# Substitutions in an antibody Fv against a MarR family regulator

Target, a MarR family transcriptional regulator from Rhodospirillaceae: MPPPLPTTPVPALVLPQQRLLLQLVAMSGDIAVTHTAPSSILWRTLDECVAQRWVDRTEISPGVYKVTLRPRGRAIARAEEAGAPPGADT

Starting antibody Fv: VH: QVQLVQSGAEVKKPGSSVKVSCKASGGSLSKLVVSWVRQAPGQGLEWMGGIFPLSGKANYAQKFQGRVTITADESTSTAYMELSSLRSEDTAVYYCARLPEKEEGSTRSVWGKGTTVTVSS VL: QSVLTQPPSVSAAPGQKVTISCSGSSSNIGVDYVSWYQQLPGTAPKLLIYDDNKRPSGIPDRFSGSKSGTSATLGITGLQTGDEADYYCGTDDASLPYGQVFGGGTKLTVL

Predicted starting complex, target first:
């Protein structure tokens, strides 16, 4: 058996595409997406954000989903602005 | 509507392992995190770990790290929890659950009936 | 030791109101939605409240939820003997992917 994982939990990293999706929803409000390409980068990113409980995904008609931010997702979308190191952006 | 059907009760000796199954029927398992929660007699709910079947990634509570393995088989829509090196304090009801998530315009929480595991010598 | 703190028991007469508290921290209740579960003896937990204060279909409006800061409250009015159960608060755990935390549970007795 491989050695056990570290005993201290490590928070999930936020991938660039996940952060961009969260920022999009934060800026534009709820978005609608169509389930036409389930293996696409958009749908995999969305699936991951739902699994992390950063967004809710609600079917509003067959194959069409409304995506809304949960409180944790909103906090993640805004964290880069608050935590950016001095001089990171010009 | 998804239902979670769990395997039957088990009686185990200390030091052995148990593997509990949780089959989704009436829907897909792969879209949603499946959590495992146990409840010892007279005690509260204790989250053990969870898996996102689409990615196959599992995460575990620190208390169970190294003793628990959670897997999913997408072809059968079934999740599994295996707990090794059983001790008498592992006697509990083990639930698989889909905790509150939005789907089809409503919010649902789906729990299996529970699988009683008794560890005794 | 549960991450979320609930009183171990509460009681009241039929027809009265009780509240059940759930105290957490800025890393859980302070930044995530709270859910409440009812567990009748010998059964799996059942969702009563989600998203802090919303009821799923089929839950009567005498059950209510609220949140302030890092604390949440379940309110139950018009108590019935069938409300005798254990009640749990729960929320996501920001420190662990997919992680969940529960309160220790509150036993409600209707006298």
């Amino acid at each position: 058996m491989p050695p056990p994982l570290p005993t201290t939990p490590v928070p999930a990293l936020v991938l660039p595409q996940q952060r961009l999706l969260l920022q999009l929803v934060a800026m534009s409000g709820d978005i609608a997406v169509t389930h036409t390409a389930p293996s696409s980068i958009l749908w995999r990113t969305l699936d991951e954000c739902v699994a992390q409980r950063w967004v809710d995904r609600t079917e509003i008609s067959p194959g069409v989903y409304k995506v809304t931010l949960r409180p944790r997702g909103r906090a993640i979308a805004r964290a880069e602005e608050a935590g950016a190191p001095p001089g990171a952006d010009t | 509507q998804v239902q979670l059907v769990q395997s039957g009760a088990e009686v185990k000796k200390p030091g052995s392992s148990v593997k509990v199954s949780c089959k989704a029927s009436g829907g897909s398992l792969s879209k949603l995190v499946v959590s495992w929660v146990r409840q010892a007699p007279g005690q509260g709910l204790e989250w053990m770990g969870g898996i996102f079947p689409l990615s196959g990634k599992a995460n575990y509570a620190q208390k169970f790290q190294g003793r628990v393995t959670i897997t999913a088989d997408e072809s059968t829509s079934t999740a599994y929890m295996e707990l090794s090196s059983l001790r008498s304090e592992d006697t509990a009801v083990y639930y698989c659950a889909r905790l509150p998530e939005k789907e089809e315009g409503s919010t649902r929480s789906v729990w299996g009936k529970g699988t009683t595991v008794t560890v005794s010598s | 030791q549960s991450v979320l703190t609930q009183p171990p028991s509460v009681s009241a007469a039929p027809g009265q109101k009780v509240t059940i508290s759930c105290s957490g921290s800025s890393s859980n209740i302070g930044v995530d939605y709270v859910s409440w579960y009812q567990q009748l003896p010998g059964t799996a937990p059942k969702l009563l409240i989600y998203d802090d204060n919303k009821r799923p279909s089929g839950i009567p409006d005498r059950f209510s939820g609220s949140k302030s800061g890092t604390s949440a409250t379940l309110g139950i009015t018009g108590l019935q003997t069938g409300d005798e159960a254990d009640y749990y608060c729960g929320t996501d755990d920001a420190s662990l992917p997919y992680g969940q935390v529960f309160g220790g549970g509150t036993k409600l007795t209707v006298l």

Residues are numbered sequentially along each chain, without an antibody numbering scheme. All structures and binding effects here are predictions, and experiments might show something different.

The site combines a helical stretch of the target, carrying Asp47, Glu48 and Ala51, with loop residues Arg53 and Arg70, strand residue Asp56, and Pro71 and Arg72 in another helix. In the starting design, heavy-chain Val33, Phe52 and Leu54 cover the first stretch, and heavy-chain Lys102 pairs with Asp56. Light-chain Asp92, Asp51 and Asp32 form salt bridges with Arg53, Arg70 and Arg72, respectively.

## Trial 1: heavy-chain G105S and light-chain D32L

Relative to the starting design, this variant is predicted to reduce binding sharply. Leucine cannot keep the salt bridge from light-chain Asp32 to target Arg72, while heavy-chain Gly105 only grazes the target. The lost charge pair is a plausible cause, but the variant has no reliable placement to inspect, and neither substitution is tested alone.

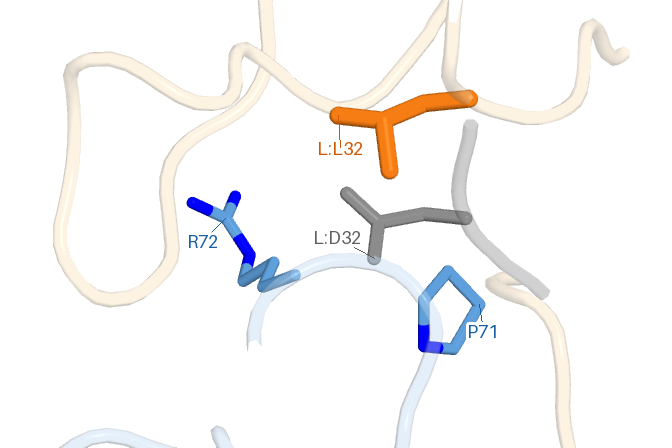
Light-chain D32L with target Pro71 and Arg72; in the close-ups, the old side chain is gray, the new one orange and target residues blue. In every panel, a dashed line is a polar contact in that particular model; the description keeps to bonds found in a majority of the models.

## Trial 2: heavy-chain K31N/L54K/K102R

K31N/L54K/K102R is predicted to strongly disfavor complex formation. Beforehand, heavy-chain Lys31 is peripheral, Leu54 rests on target Asp47, and Lys102 pairs with target Asp56, close to the like charge of Arg70. Lysine and arginine both seem suited to these acidic partners, so the old contacts do not explain why no convincing complex emerges.

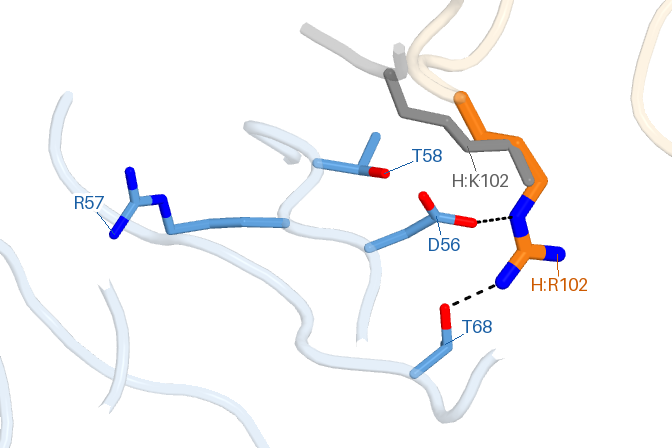
Heavy-chain K102R with target Asp56, Arg57, Thr58 and Thr68.

## Trial 3: heavy-chain F52H/E103R

The prediction for F52H/E103R is affinity-reducing. Heavy-chain Phe52 lies across target Asp47, Glu48 and Ala51, whereas the smaller, more polar histidine holds no stable contact. Position 103 stays marginal with either charge. The binder shifts, and heavy-chain Val33 and Pro100 lose their contacts too, suggesting that the phenyl ring helps seat the heavy chain.

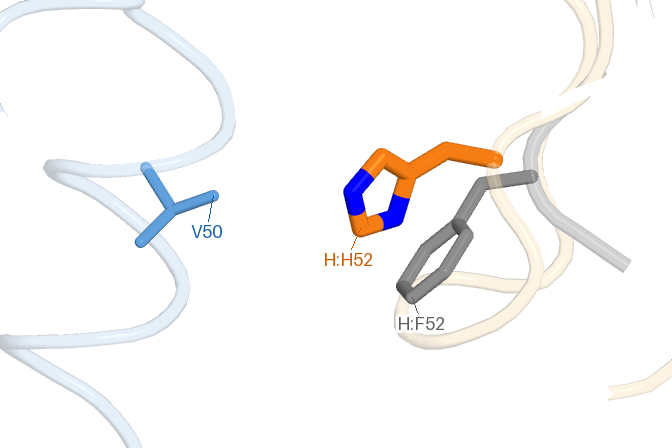
Heavy-chain F52H with target Val50, the old binder superimposed on the new pose.

## Trial 4: light-chain Y33L/D92A

The expected effect of Y33L/D92A is to weaken binding. Leucine preserves the contacts of light-chain Tyr33 with target Arg70 and Pro71. Alanine at 92, short and uncharged, gives up both the packing and the salt bridge with target Arg53, and the binder moves. That loss is the more evident explanation, although leucine may also contribute.

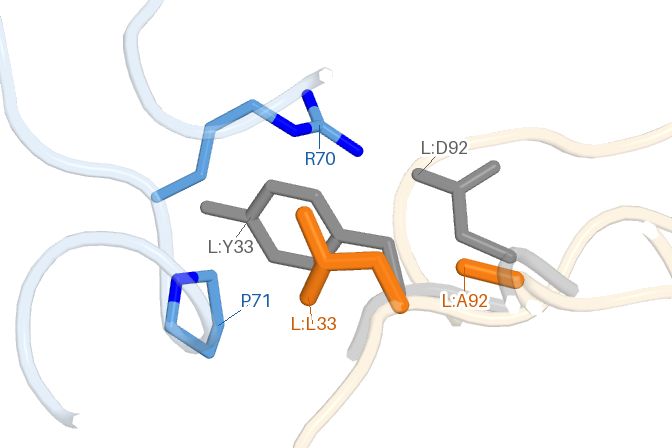
Light-chain Y33L/D92A with target Arg70 and Pro71, the old binder superimposed on the new pose.

## Trial 5: heavy-chain F52W and light-chain P97I/Y98N

These substitutions likely disfavor complex formation. In a shifted pose, heavy-chain Trp52 keeps target Ala51 but loses Asp47 and Glu48. Light-chain Ile97 loses the contact proline makes with target Ala12, and Asn98 only skims Ala51, where tyrosine fits snugly. Shape seems to matter around Ala51, since the larger ring at 52 does not extend the packing.

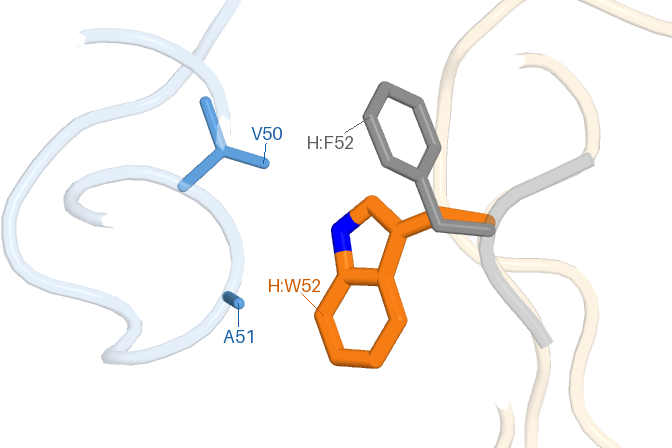
Heavy-chain F52W with target Val50 and Ala51, the old binder superimposed on the new pose.

## Trial 6: heavy-chain P100Y and light-chain V31E

This pair is predicted to be affinity-enhancing. Heavy-chain Pro100 offers a backbone hydrogen bond to target Arg53, whereas tyrosine lies against Arg70 and hydrogen-bonds to it and to Asp56. Light-chain Glu31 keeps valine's contact with target Arg72 and adds hydrogen bonds to Thr7 and Thr8. The pose adjusts, bringing light-chain Ala94 against Arg72.

Both new side chains bring polar groups to a polar surface, and either could account for the gain. Both are carried forward in the best design so far.

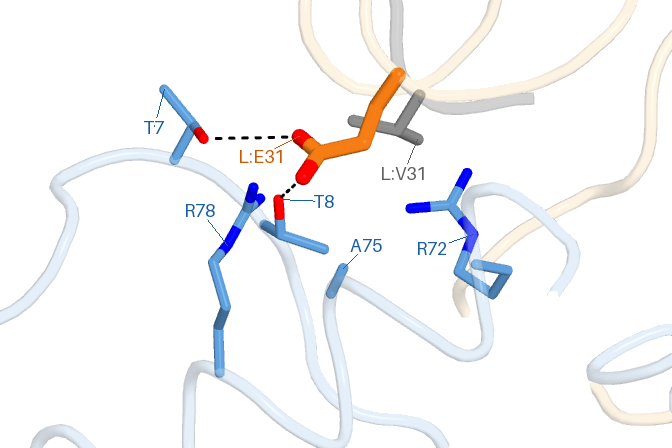
Light-chain V31E with target Thr7, Thr8, Arg72, Ala75 and Arg78.

## Trial 7: light-chain E31Y/Y33E/D51M

Compared with the best design so far, this variant is predicted to bind far more weakly. It removes the carboxylate of light-chain Glu31, the Tyr33 ring beside target Arg70 and Pro71, and the Asp51 salt bridge to Arg70. No dependable pose results. Apparently, neither a new acid at 33 nor relief of the repulsion between light-chain Asp51 and target Asp56 compensates.

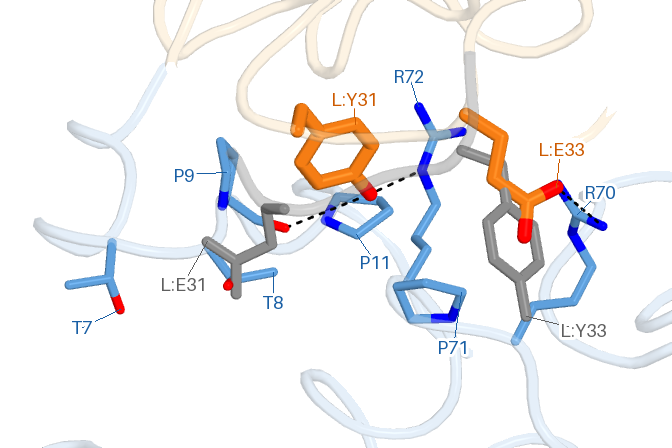
Light-chain E31Y/Y33E with target Thr7, Thr8, Pro9, Pro11, Arg70, Pro71 and Arg72.

## Trial 8: light-chain Y33S/Y98R

Y33S/Y98R likely disfavors complex formation by a wide margin. Light-chain Tyr33 covers target Arg70 and Pro71, and Tyr98 covers Ala51 and Gln52. Serine offers little packing surface, and arginine brings positive charge toward an arginine-rich site. Either could be responsible, as the variant cannot be placed with confidence.

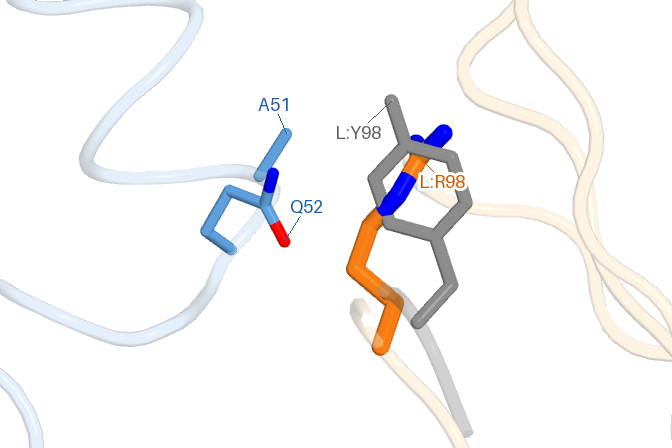
Light-chain Y98R with target Ala51 and Gln52, the variant superimposed on the earlier design's pose.

## Trial 9: heavy-chain Y100L and light-chain N28Y/D92Y

This combination is modelled as affinity-reducing. Heavy-chain Leu100 cannot make tyrosine's hydrogen bonds to target Asp56 and Arg70. Light-chain Tyr92 lies against target Arg53 and hydrogen-bonds to the Gln52 backbone, but forfeits the salt bridge. Light-chain position 28 goes from a faint contact with target Arg72 to nothing stable. The new contacts seem a poor exchange for the polar ones lost.

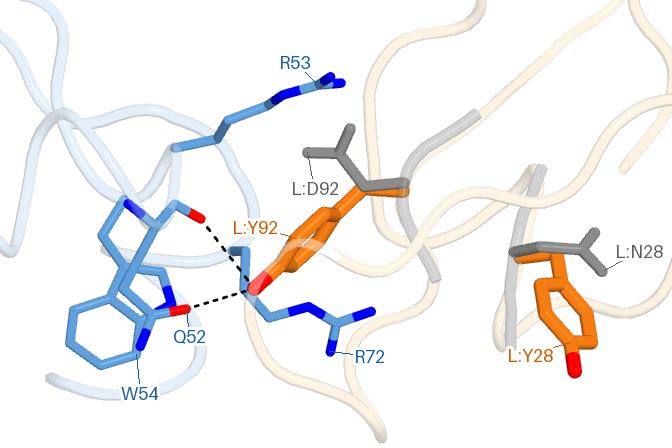
Light-chain N28Y/D92Y with target Gln52, Arg53, Trp54 and Arg72.

## Trial 10: heavy-chain L54R and light-chain Y33I/D92F

What this variant does to predicted binding is reduce it. Heavy-chain Arg54 turns leucine's simple contact with target Asp47 into a salt bridge and reaches Arg44. However, light-chain Ile33 largely loses tyrosine's hold on target Arg70 and Pro71, and Phe92 meets Arg53 without a complementary charge. The binder shifts, and light-chain Asp32 pairs with Arg53 and Arg70. The light-chain losses may mask a useful charge at heavy-chain 54.

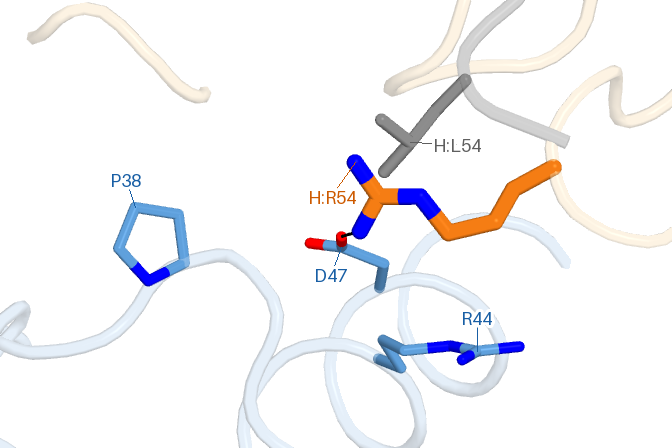
Heavy-chain L54R with target Pro38, Arg44 and Asp47.

## Trial 11: heavy-chain K31N/L54K/S55Y

K31N/L54K/S55Y likely favors complex formation. Heavy-chain Lys54 keeps leucine's contact with target Asp47 and adds a salt bridge. Where Ser55 makes no lasting contact, tyrosine reaches target Arg44 and Asp47 and hydrogen-bonds to the latter. Position 31 stays off the interface. Elsewhere, light-chain Ala94 gains a backbone hydrogen bond with target Ala12, while heavy-chain Tyr100 loses its hydrogen bond to Arg70.

Closer engagement of Asp47 is the probable benefit, and all three substitutions are carried forward. K31N and L54K also appear in trial 2, so their effect seems to depend on the surrounding sequence.

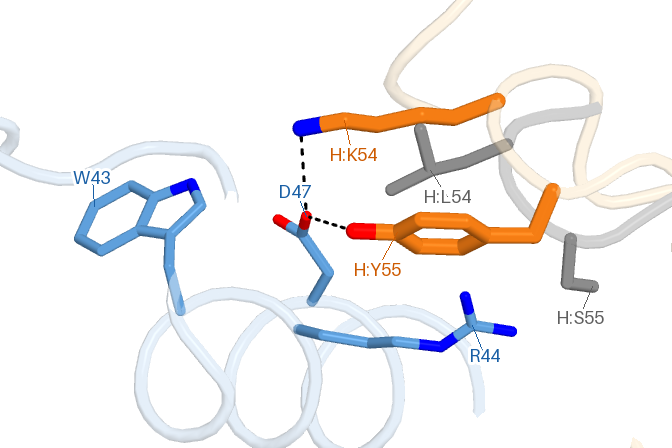
Heavy-chain L54K/S55Y with target Trp43, Arg44 and Asp47.

## Trial 12: heavy-chain E101Q/T107Y

Against the new best design so far, E101Q/T107Y is predicted to be affinity-neutral and is not adopted. Heavy-chain position 101 has no stable contact either way. Tyr107 reaches target Asp56, which threonine does not, but heavy-chain Lys102 loses its salt bridge to that residue. The new hydrogen bond may merely replace an existing interaction.

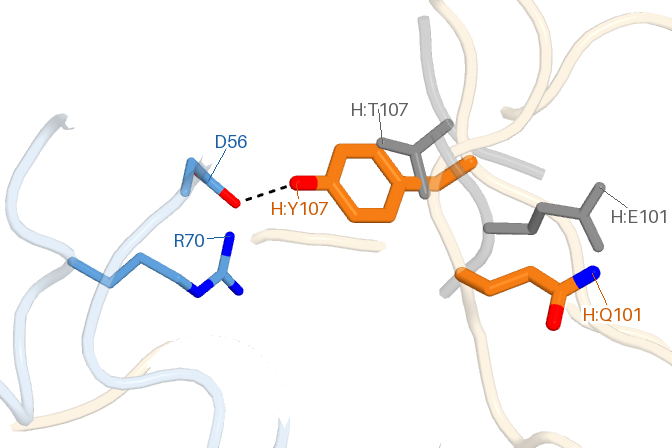
Heavy-chain E101Q/T107Y with target Asp56 and Arg70.

## Trial 13: heavy-chain A58T/K102R and light-chain E31V

This variant does essentially nothing to predicted binding. Heavy-chain position 58 remains out of contact, and Arg102 keeps the salt bridge to target Asp56, though near the like charge of Arg70. Light-chain Glu31, which by now pairs with target Arg72 and touches Ala75, gives way to a valine against Thr8. Heavy-chain Tyr100 regains hydrogen bonds to Asp56 and Arg70, perhaps offsetting that loss.

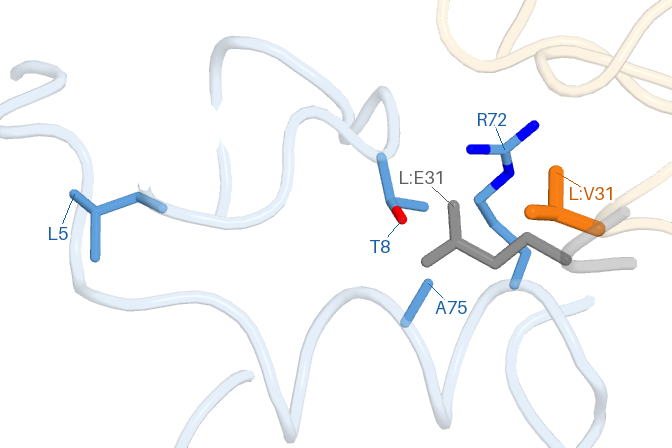
Light-chain E31V with target Leu5, Thr8, Arg72 and Ala75.

## Trial 14: heavy-chain V33A/Y100F

V33A/Y100F is expected to disfavor complex formation. Shortening heavy-chain Val33 removes its contact with target Ala51. Phe100 rests against target Arg53, as tyrosine does in the best design so far, but lacks the hydroxyl that forms hydrogen bonds in related designs. The lost nonpolar contact is the more visible cause, though the two effects cannot be separated.

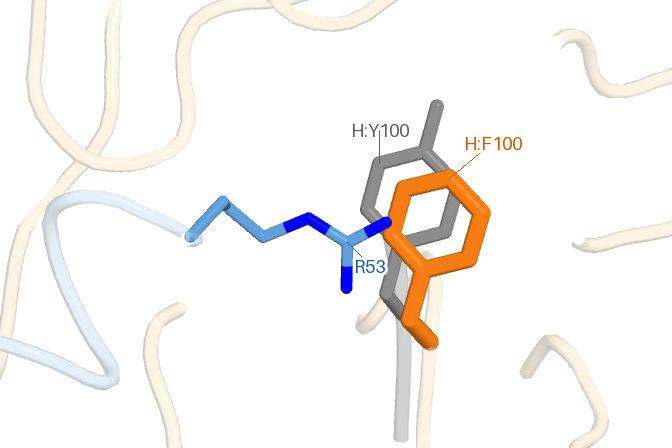
Heavy-chain Y100F with target Arg53.

## Trial 15: heavy-chain E104K and light-chain E31V/L96S

The prediction for this set is affinity-neutral. The charge reversal at heavy-chain 104 lies off the interface, and light-chain Ser96 gives up only a glancing contact with target Ala12. Light-chain Val31 loses the salt bridge and merely brushes target Pro71 and Arg72. Glu31 therefore looks dispensable in this background, possibly because neighboring Asp32 also pairs with Arg72.

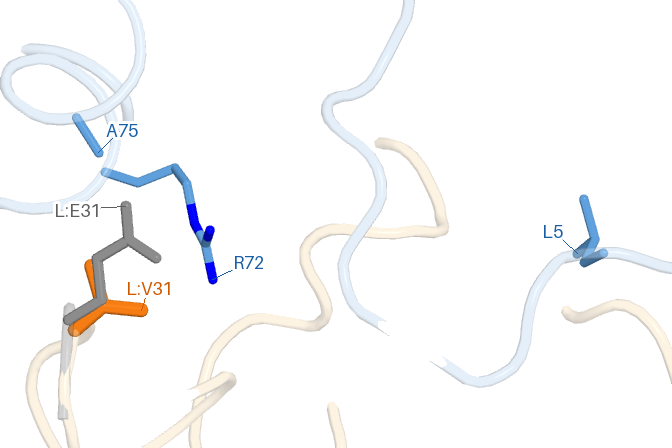
Light-chain E31V with target Leu5, Arg72 and Ala75.

## Trial 16: heavy-chain K102R and light-chain L96S

Predicted binding is about the same with this pair. Heavy-chain Arg102 stays against target Asp56, trading lysine's salt bridge for a hydrogen bond to Thr58. Light-chain Ser96 again drops a marginal contact with target Ala12. Arginine appears tolerated at 102 here, so it is unlikely to explain trial 2 by itself.

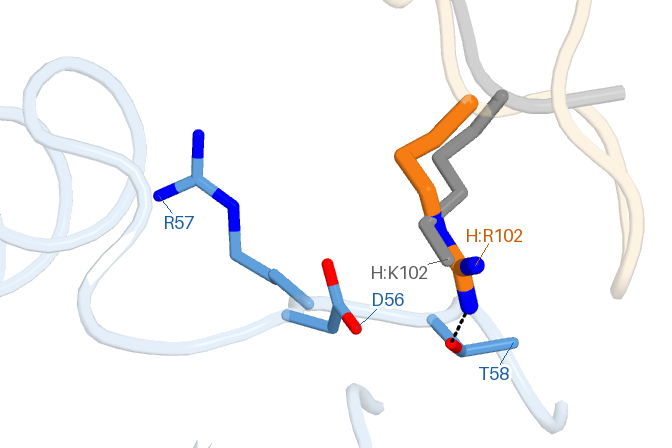
Heavy-chain K102R with target Asp56, Arg57 and Thr58.

## Trial 17: heavy-chain T107Y and light-chain E31V/P97N

These substitutions likely leave complex formation unaffected. Light-chain Asn97 gives up proline's contact with target Ala12 but hydrogen-bonds to Gln52 and the Leu13 backbone. Heavy-chain Tyr107 again bonds to target Asp56 as Lys102 lets go of it, and light-chain Val31 forgoes the Arg72 salt bridge. Gains and losses appear to cancel.

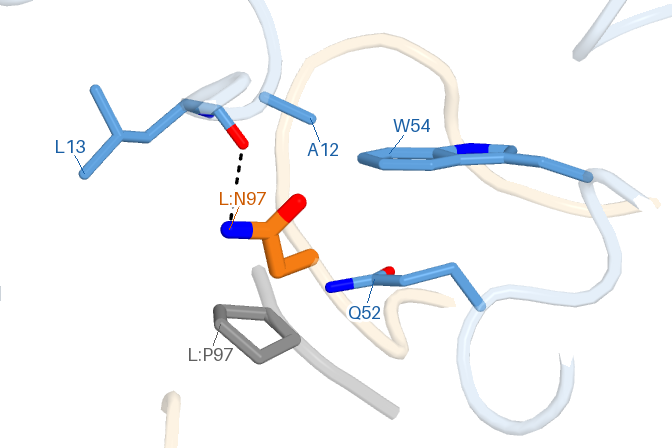
Light-chain P97N with target Ala12, Leu13, Gln52 and Trp54.

## The final design

The best design overall comes from trial 11 and carries heavy-chain K31N/L54K/S55Y/P100Y and light-chain V31E. It is predicted to bind far better than the starting design, with moderate confidence in the modelled interface.

Final sequence: VH: QVQLVQSGAEVKKPGSSVKVSCKASGGSLSNLVVSWVRQAPGQGLEWMGGIFPKYGKANYAQKFQGRVTITADESTSTAYMELSSLRSEDTAVYYCARLYEKEEGSTRSVWGKGTTVTVSS VL: QSVLTQPPSVSAAPGQKVTISCSGSSSNIGEDYVSWYQQLPGTAPKLLIYDDNKRPSGIPDRFSGSKSGTSATLGITGLQTGDEADYYCGTDDASLPYGQVFGGGTKLTVL

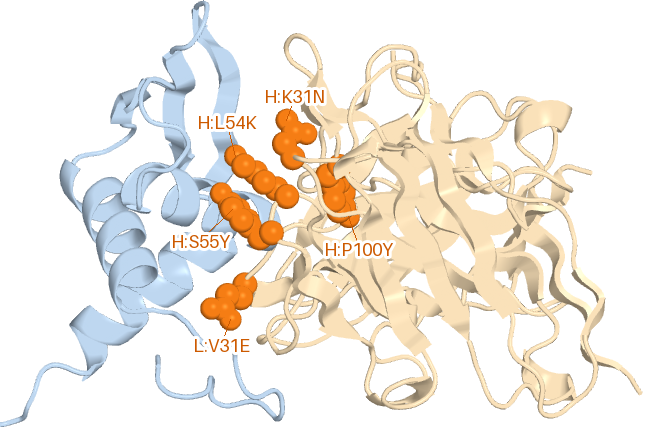
The final complex, with the target pale blue, the binder pale orange and side chains that differ from the start as orange spheres.

## What this target wants from a binder

The predictions favor matching each part of the site with its own chemistry, although every trial combines substitutions and individual assignments remain inferences. Around target Asp47, they favor a positive charge and a hydrogen-bonding ring, supplied by heavy-chain Lys54 and Tyr55, with Lys57 pairing with nearby Glu48. Target Ala51 suits close packing from heavy-chain Val33 and Phe52 and light-chain Tyr98.

Target Arg53, Arg70 and Arg72 are best met by light-chain Asp92, Asp51 and Asp32, with tyrosines at light-chain 33 and heavy-chain 100 alongside. On the improved background, heavy-chain 102 accepts lysine or arginine opposite target Asp56, and light-chain 31 accepts glutamate or valine.

The changes to avoid are removing those light-chain aspartates, shrinking heavy-chain Val33, and replacing heavy-chain Phe52 or the tyrosines at heavy-chain 100 and light-chain 33 and 98. Every variant containing such a change has weaker predicted binding, while adding another partner for Asp56 or altering residues off the interface brings no evident gain.